# Nanobody Contacts on a Zinc-Binding Dehydrogenase

The target is a zinc-binding dehydrogenase from Amycolatopsis acidicola, possibly one domain of it.

Target sequence: MRAGQKVGIIGLGGLGQMGTRIAVLQGASVFVAEKKEQIWPLAKELGADGVAGDIAAFAGEQLDVIIDFAGFGTTTAAAIETVRDFGTVVQVGMGRLSAELPTGTLVFKQVTLVGSRSGTVGNIAAVYDLFATGDLTAKISPITFEEIPDALERLRKGDVDGRFVAVYP

Starting nanobody, numbered sequentially along the chain: QVQLVESGGGLVQPGRSLRLSCAASGYTFSILWAAWYRQAPGKQRELVASIFFDGLTIYADSVKGRFTISRDNGKNTVYLQMNSLKPEDTAVYYCNVNGSDYWGQGTQVTVSS

The predicted pose of the binder on its target:
């Protein structure tokens, strides 16, 4: 599901820029949170529908997915508070390696929180795969992103389909 | 593993030009996004220019019209052509490709008046 999807992006580093541009080109409404106001015009040049200093500014938008490329823990917690009920938060950034999370909110809103590995040449392929699969909540898993290493084209064909599904349906 | 090597920096007078290169190796993916960043002493690293898979190029206001980012298809190399250099352009320049967590050593550009 791409067209009509509302996507929040936290952070406009390299992955955030790619994620924003890909989401826009696939027809999503895109809302960007970036603390550095100096680079807010970049969000508009990429085609974002809104930019603010904190993702919480977009609480009224009913964001379907928030992708946190910053990963400072506070950004992760803010994403859980902000995403719509039954929405998905994708954690990509690792600015902090651990964080306190609003677990009550997670439960009440039935938020899906999923990790995505970063730090490899496969990072852009992983971001692209997130948007190309269509159903982010049903198909995103940490194992899926770990399965996009340098030999990924051969591994992503159905030849290893049972291994991905064996972790979760 | 991705390796990034920046080169082409140096000491130049204001108004002169430099061409920076970024050689990327150790990976099997095409360059879908690349950017140049710079960091002056005592300042935060800032985005200078980026180039996207669909041909979009974006520049910081301070370098628009003077700098041009480009890439060579198939050579895994990114360039920054820097014209009309100013003392304010003095910094260490870094490239990044495909959002890699790995950063090279950078290349020093010094514009001395």
């Amino acid at each position: 599901m791409r067209a009509g999807q509302k996507v929040g992006i936290i952070g406009l580093g390299g992955l955030g820029q790619m994620g924003t541009r890909i989401a826009v080109l696939q027809g999503a409404s895109v809302f960007v949170a970036e603390k550095k106001e100096q680079i807010w015009p970049l969000a508009k040049e990429l085609g974002a529908d809104g930019v603010a200093g904190d993702i919480a500014a977009f609480a009224g938008e009913q964001l379907d997915v928030i992708i946190d490329f910053a990963g400072f823990g506070t950004t992760t917690a803010a994403a859980i508070e902000t995403v719509r009920d039954f929405g998905t938060v994708v954690q990509v950034g690792m600015g902090r390696l651990s964080a306190e999370l609003p677990t009550g909110t997670l439960v009440f809103k039935q938020v899906t929180l999923v990790g995505s590995r970063s730090g490899t040449v496969g990072n852009i392929a992983a971001v692209y795969d997130l948007f190309a699969t269509g159903d982010l909540t049903a198909k995103i898993s940490p194992i899926t992103f770990e399965e996009i290493p340098d030999a990924l084209e051969r591994l992503r064909k159905g030849d290893v389909d049972g291994r991905f599904v064996a972790v979760y349906p | 593993q991705v390796q990034l090597v920046e080169s082409g920096g140096g000491l130049v007078q204001p108004g002169r030009s430099l061409r920076l290169s970024c050689a990327a190796s150790g990976y099997t993916f095409s360059i879908l996004w690349a950017a140049w960043y710079r960091q002056a002493p005592g300042k935060q690293r800032e985005l200078v220019a980026s180039i996207f898979f669909d041909g979009l190029t974006i520049y910081a206001d301070s370098v628009k019209g003077r700098f041009t980012i480009s890439r060579d298809n198939g050579k895994n190399t990114v360039y920054l052509q820097m014209n009309s250099l100013k003392p304010e352009d003095t910094a260490v320049y870094y490239c990044n490709v495909n959002g890699s967590d790995y950063w090279g050593q950078g290349t020093q550009v010094t514009v001395s008046s």

The structures, and every effect on binding described here, come from computational prediction, not from laboratory measurement.

## Hydrophobic side chains in the CDR loops

The first mutant combined phenylalanine 29 to histidine with phenylalanine 53 to tyrosine. Its predicted affinity trailed that of the baseline, the starting design. There, the binder's Phe29, in the first CDR loop, touched the target's Gly122, while Phe53, in the second, lay against the target's Arg21, Ile22 and Leu25. The mutant's pose was too uncertain to show new contacts. Both mutations added polarity to apolar rings, a possible cost, but their effects cannot be separated. The baseline stayed.

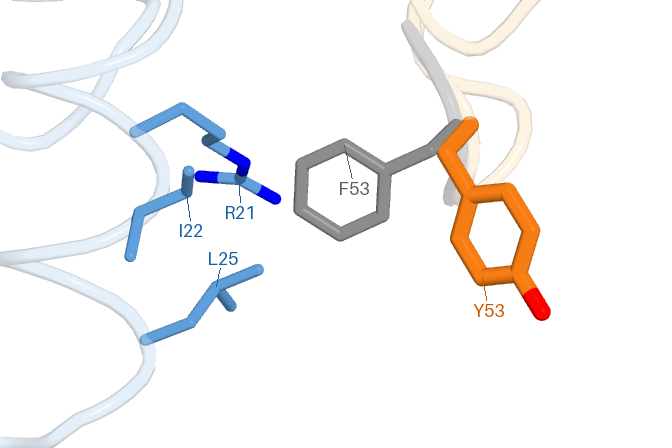
Phenylalanine 53 to tyrosine, laid onto the baseline's pose, near target residues Arg21, Ile22 and Leu25, with the old side chain gray, the new one orange and the target blue. The close-ups each come from a single predicted structure, whose polar contacts are dashed; the discussion ignores those that don't recur across predictions.

The next mutant carried leucine 32 to tyrosine and asparagine 98 to valine. In comparison to the baseline, it showed a large predicted loss of affinity. Leu32, in the first CDR loop, and Asn98, in the third, had both contacted the target's Ile124. The model gave no dependable new arrangement, so the contacts cannot say which mutation did the harm. The baseline was kept.

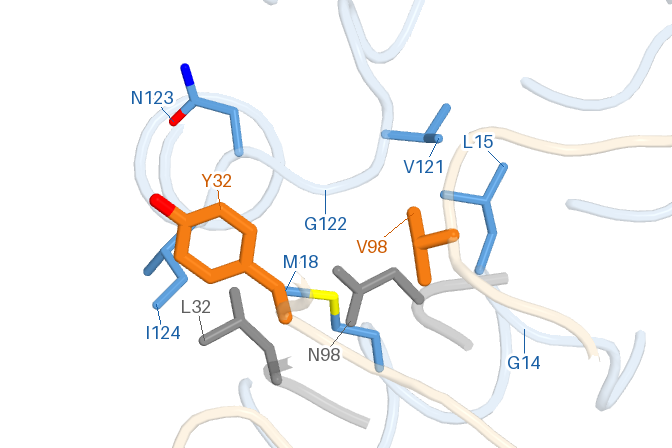
Leucine 32 to tyrosine and asparagine 98 to valine, beside target residues including Leu15, Met18, Asn123 and Ile124.

Serine 50 to alanine and leucine 56 to isoleucine, both in the second CDR loop, came next. Together they made a mutant whose modelled binding fell far below the baseline's. Ser50 had made only slight contact with the target's Gln17, and Leu56 had rested on the target's Arg21. Alanine removed a hydroxyl and isoleucine changed a side chain's shape, but with the new pose unresolved, the cause stayed open. Neither mutation was carried forward.

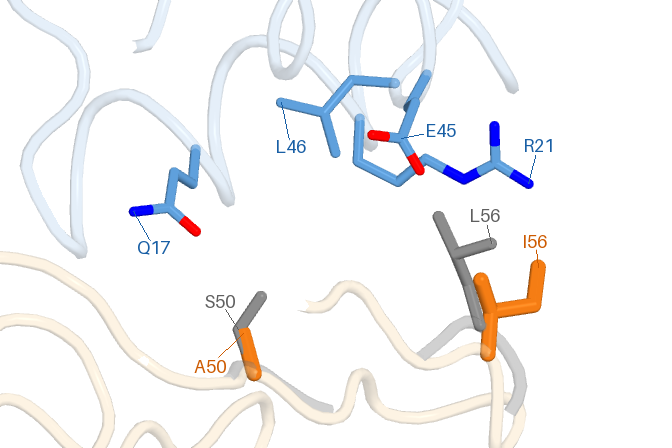
Serine 50 to alanine and leucine 56 to isoleucine, laid onto the baseline's pose, near target residues Gln17, Arg21, Glu45 and Leu46.

## The first CDR loop and the arginine contact

Another mutant paired phenylalanine 29 to serine with serine 100 to asparagine. Prediction for the binder: the pair made it bind the target about as well as before. Phe29 lost its contact with the target's Gly122, and Ser29 found no stable replacement. In the third CDR loop, a marginal contact moved from the target's Asn123 to its Gly119 as the pose shifted. Phe29's ring was perhaps dispensable here. The baseline did not change.

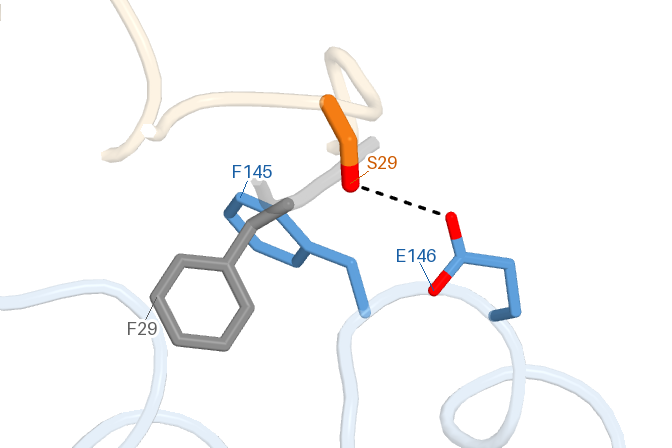
Phenylalanine 29 to serine, with the old binder laid onto the new pose, near target residues Phe145 and Glu146.

Then came tyrosine 27 to isoleucine with aspartate 54 to serine. With both installed, the binder was predicted to be much inferior to the baseline. Tyr27 had only grazed the target's Val121, whereas Asp54, in the second CDR loop, had formed a salt bridge with the target's Arg21. Serine has no charge to maintain that bridge, a likely contributor, although the mutant's pose was unclear and the mutations were tested together. The baseline remained.

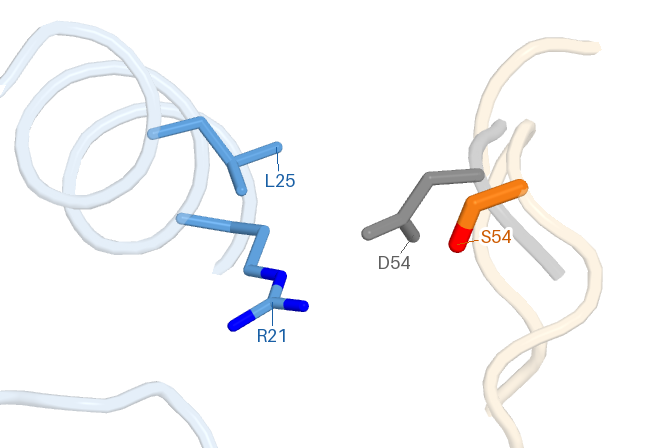
Aspartate 54 to serine, laid onto the baseline's pose, near target residues Arg21 and Leu25.

Phenylalanine 29 to leucine and tryptophan 33 to methionine followed. The mutant's predicted affinity roughly equaled the baseline's. Leu29 touched the target's Val121 instead of Gly122. Trp33 had contacted the target's Gly14, Gln17 and Met18 and hydrogen-bonded to Gln17; Met33 kept only Gly14 and Met18. The pose shifted, and Asp54 gained contact with the target's Leu25, which may have offset some of the loss. The baseline was retained.

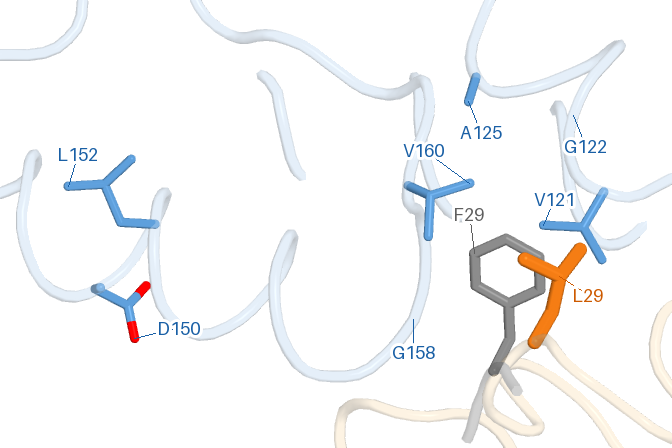
Phenylalanine 29 to leucine, near target residues including Val121, Gly122, Ala125 and Leu152.

## The second and third CDR loops

Isoleucine 58 to asparagine was joined with glycine 99 to aspartate. In comparison to the baseline, this mutant showed a large predicted loss of affinity. Ile58, in the second CDR loop, had covered the target's Leu42, Glu45 and Leu46; Gly99, in the third, had used its backbone to hydrogen-bond to the target's Asn123. Polar asparagine probably suited the leucines poorly, but the uncertain pose left aspartate's part unknown. The baseline stood.

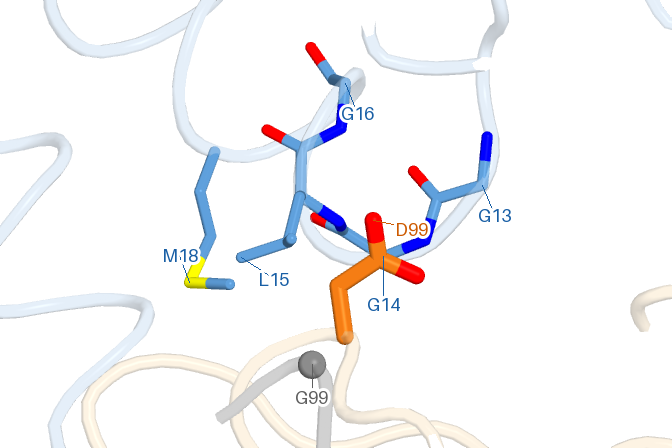
Glycine 99 to aspartate, laid onto the baseline's pose, near target residues including Gly14, Leu15 and Met18.

The following mutant had phenylalanine 52 to serine and serine 100 to arginine. Its modelled binding to the target underperformed the baseline's. Phe52 had spanned the target's Gln17, Arg21 and Leu46, while Ser100 had barely met Asn123. Serine is too small to replace that broad apolar contact, a plausible reason, though arginine's effect was not isolated and no trustworthy pose emerged. The baseline was unchanged.

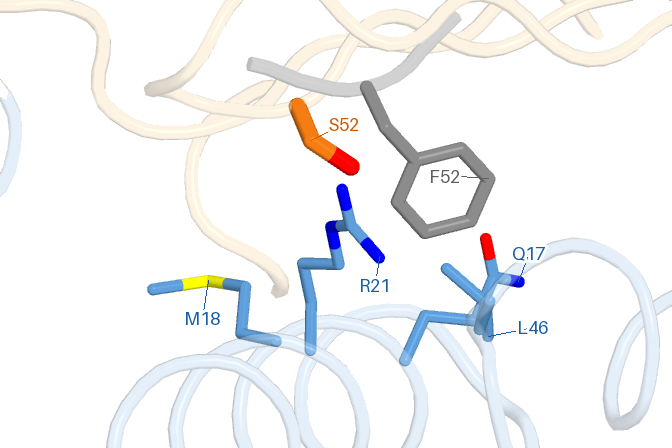
Phenylalanine 52 to serine, near target residues Gln17, Met18, Arg21 and Leu46.

Next, phenylalanine 29 to glycine accompanied glycine 99 to aspartate. Prediction for the binder: these mutations made its affinity for the target about the same. Gly29 held no lasting contact. Asp99 hydrogen-bonded to the target's Asn123, including backbone to backbone, and also touched Ile124. In the shifted pose, Asp54 reached the target's Leu25, but Trp33 lost Gly14 and its contact and hydrogen bond with Gln17. These gains and losses may have balanced. The mutant did not replace the baseline.

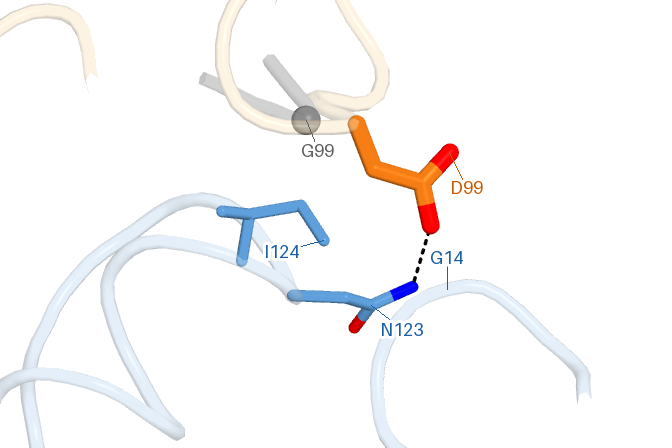
Glycine 99 to aspartate, with the old binder laid onto the new pose, near target residues Gly14, Asn123 and Ile124.

Tyrosine 27 to phenylalanine and phenylalanine 29 to leucine were then combined. With both installed, the binder was predicted to be roughly equivalent to the baseline. Phe27, like Tyr27, only skimmed the target's Val121, and Leu29 made weak contact with Gly122 and Ile124. Keeping both side chains largely apolar may explain the small effect. The baseline stayed in place.

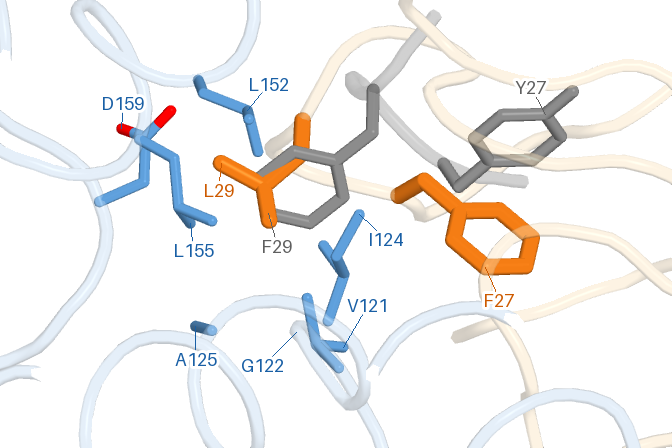
Tyrosine 27 to phenylalanine and phenylalanine 29 to leucine, near target residues including Val121, Gly122, Ile124 and Leu155.

## The third CDR loop and its neighbors

The next pair was threonine 28 to asparagine and glycine 99 to methionine. The mutant's predicted affinity exceeded the baseline's. Residue 28 had no stable target contact before or after. Met99 exchanged Gly99's backbone hydrogen bond to Asn123 for contacts with the target's Gly14, Leu15 and Met18, a probable benefit of its longer apolar side chain. As the pose shifted, Phe52 and Phe53 gained Met18 and Asp54 gained Leu25, while Trp33 lost Gly14 and Gln17. Both mutations entered the new baseline.

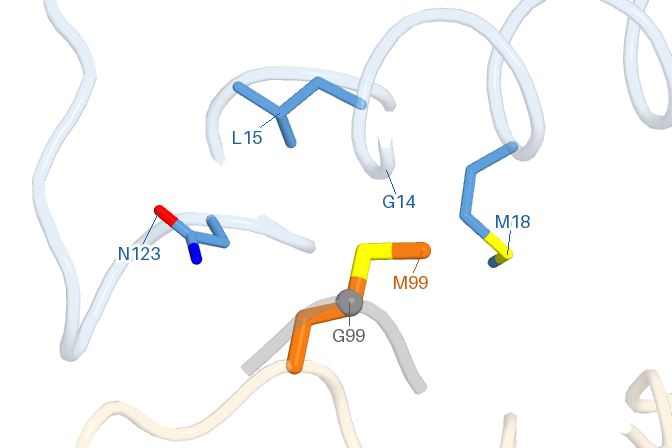
Glycine 99 to methionine, near target residues Gly14, Leu15, Met18 and Asn123.

On that baseline, leucine 32 to methionine was tested with phenylalanine 53 to tyrosine. In comparison, the mutant showed a large predicted loss of affinity. Leu32's contact with the target's Ile124 gave way to faint ones with Met18 and Ile148. Phe53 had covered Met18, Arg21, Ile22 and Leu25, but Tyr53 retained only Leu25. This smaller apolar contact probably contributed, although the pose also moved. The baseline was not updated.

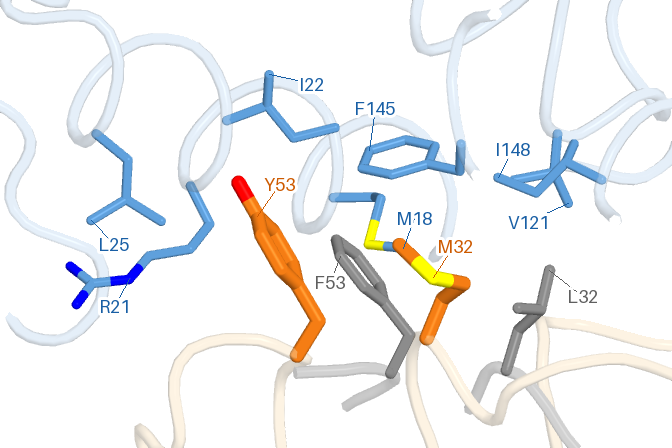
Leucine 32 to methionine and phenylalanine 53 to tyrosine, near target residues including Met18, Arg21, Ile22, Leu25 and Ile148.

## Packing in the second CDR loop

Serine 30 to valine and isoleucine 58 to tyrosine formed the next mutant. Its modelled binding fell far short of the baseline's. Residue 30 lacked stable target contact either way. Tyr58 kept the target's Leu42 and Glu45 and gained Pro41, but lost Leu46. Trp33 regained a hydrogen bond to Gln17, yet the prediction still worsened. Tyrosine's bulk or polarity may have fitted poorly here. The baseline held.

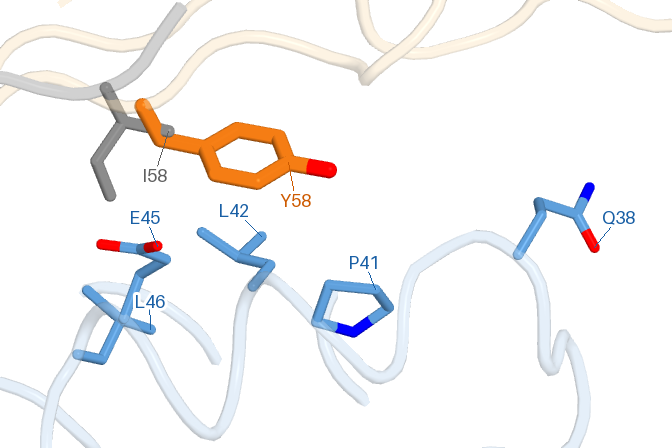
Isoleucine 58 to tyrosine, near target residues Gln38, Pro41, Leu42, Glu45 and Leu46.

Phenylalanine 52 to leucine was introduced with methionine 99 to aspartate. Prediction for the binder: the two made it bind the target better. Leu52 kept Gln17, Arg21 and Leu46 but gave up Met18. Asp99 kept Gly14 and Leu15, and its side chain hydrogen-bonded to Leu15's backbone. Trp33 recovered Gly14 and its hydrogen bond to Gln17, and Leu32 reached Ile148, while Phe53 lost Met18 and Asp54 lost Leu25. The added polar contacts may have helped. Both mutations joined the baseline.

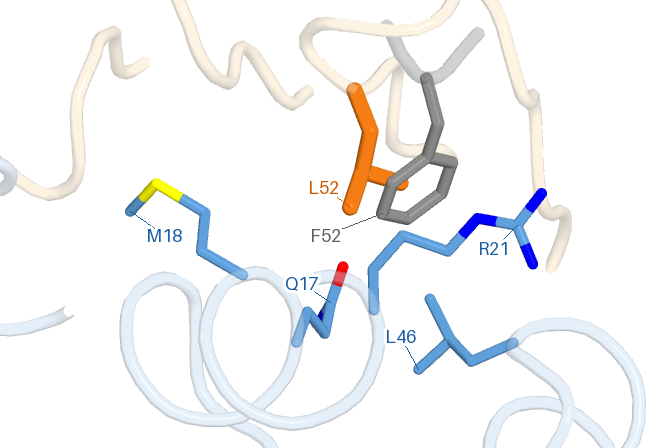
Phenylalanine 52 to leucine, near target residues Gln17, Met18, Arg21 and Leu46.

Finally, phenylalanine 29 to glycine was paired with isoleucine 58 to leucine. With both installed, the binder was predicted to be superior to the baseline. In that pose Phe29 had touched the target's Phe145 and Glu146, contacts that Gly29 did not replace. Leu58 held Leu42 and Glu45 and exchanged Gln17 for Leu46. Leucine's apolar fit beside Leu42 and Leu46 offers a reasonable explanation, but the mutations were not separated. Both were adopted.

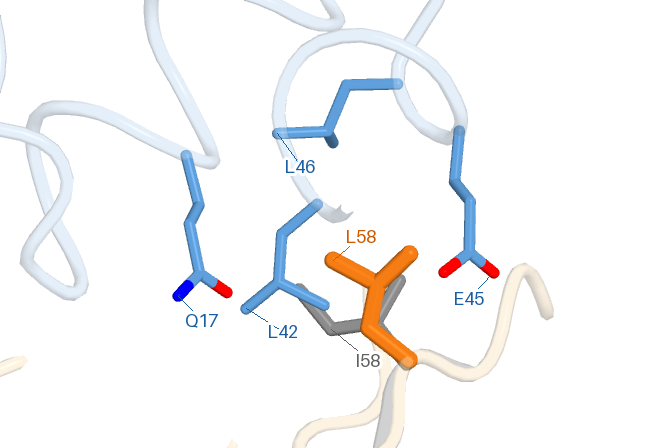
Isoleucine 58 to leucine, near target residues Gln17, Leu42, Glu45 and Leu46.

This last mutant was the best overall, with predicted binding far better than the starting design's. It carried Asn28, Gly29, Leu52, Leu58 and Asp99.

Final nanobody: QVQLVESGGGLVQPGRSLRLSCAASGYNGSILWAAWYRQAPGKQRELVASILFDGLTLYADSVKGRFTISRDNGKNTVYLQMNSLKPEDTAVYYCNVNDSDYWGQGTQVTVSS

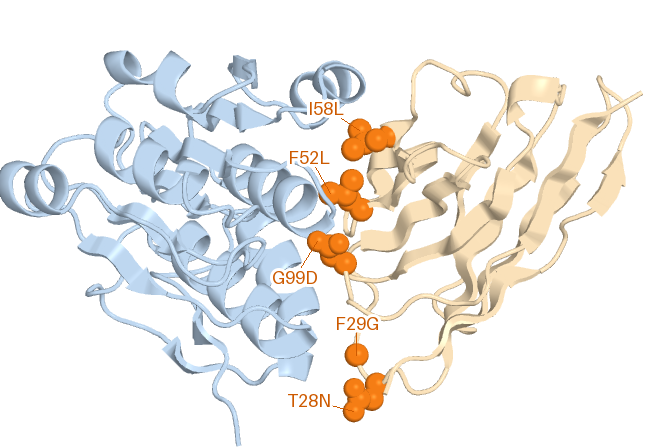
The whole final complex, with the target pale blue, the binder pale orange and the side chains that differ from the start shown as orange spheres.

## What this target wants from a binder

The predictions favored an apolar second CDR loop against the target's helices. Position 58 called for a compact apolar side chain near Leu42 and Leu46: leucine appeared in a better mutant, asparagine and tyrosine in much worse ones. Position 52 likewise favored leucine over serine beside Gln17, Arg21 and Leu46. Phenylalanine 53 was best left alone, since both mutants with tyrosine there did worse.

Asp54 was worth keeping for its salt bridge with Arg21, as were Ser50 and Leu56, although the mutations there were tested only in pairs. In the final model, Ser50 hydrogen-bonded to Gln17. Leu32 also seemed best retained, while Trp33 tolerated methionine in one pairing.

Position 99 depended on context. Methionine and then aspartate appeared in successive better mutants, but aspartate in the original background accompanied one large loss and one neutral result. Position 29 needed no large side chain: serine, leucine and glycine were all tolerated, though histidine appeared in a worse mutant. Because every mutant carried two mutations, these remain predicted preferences, not isolated effects.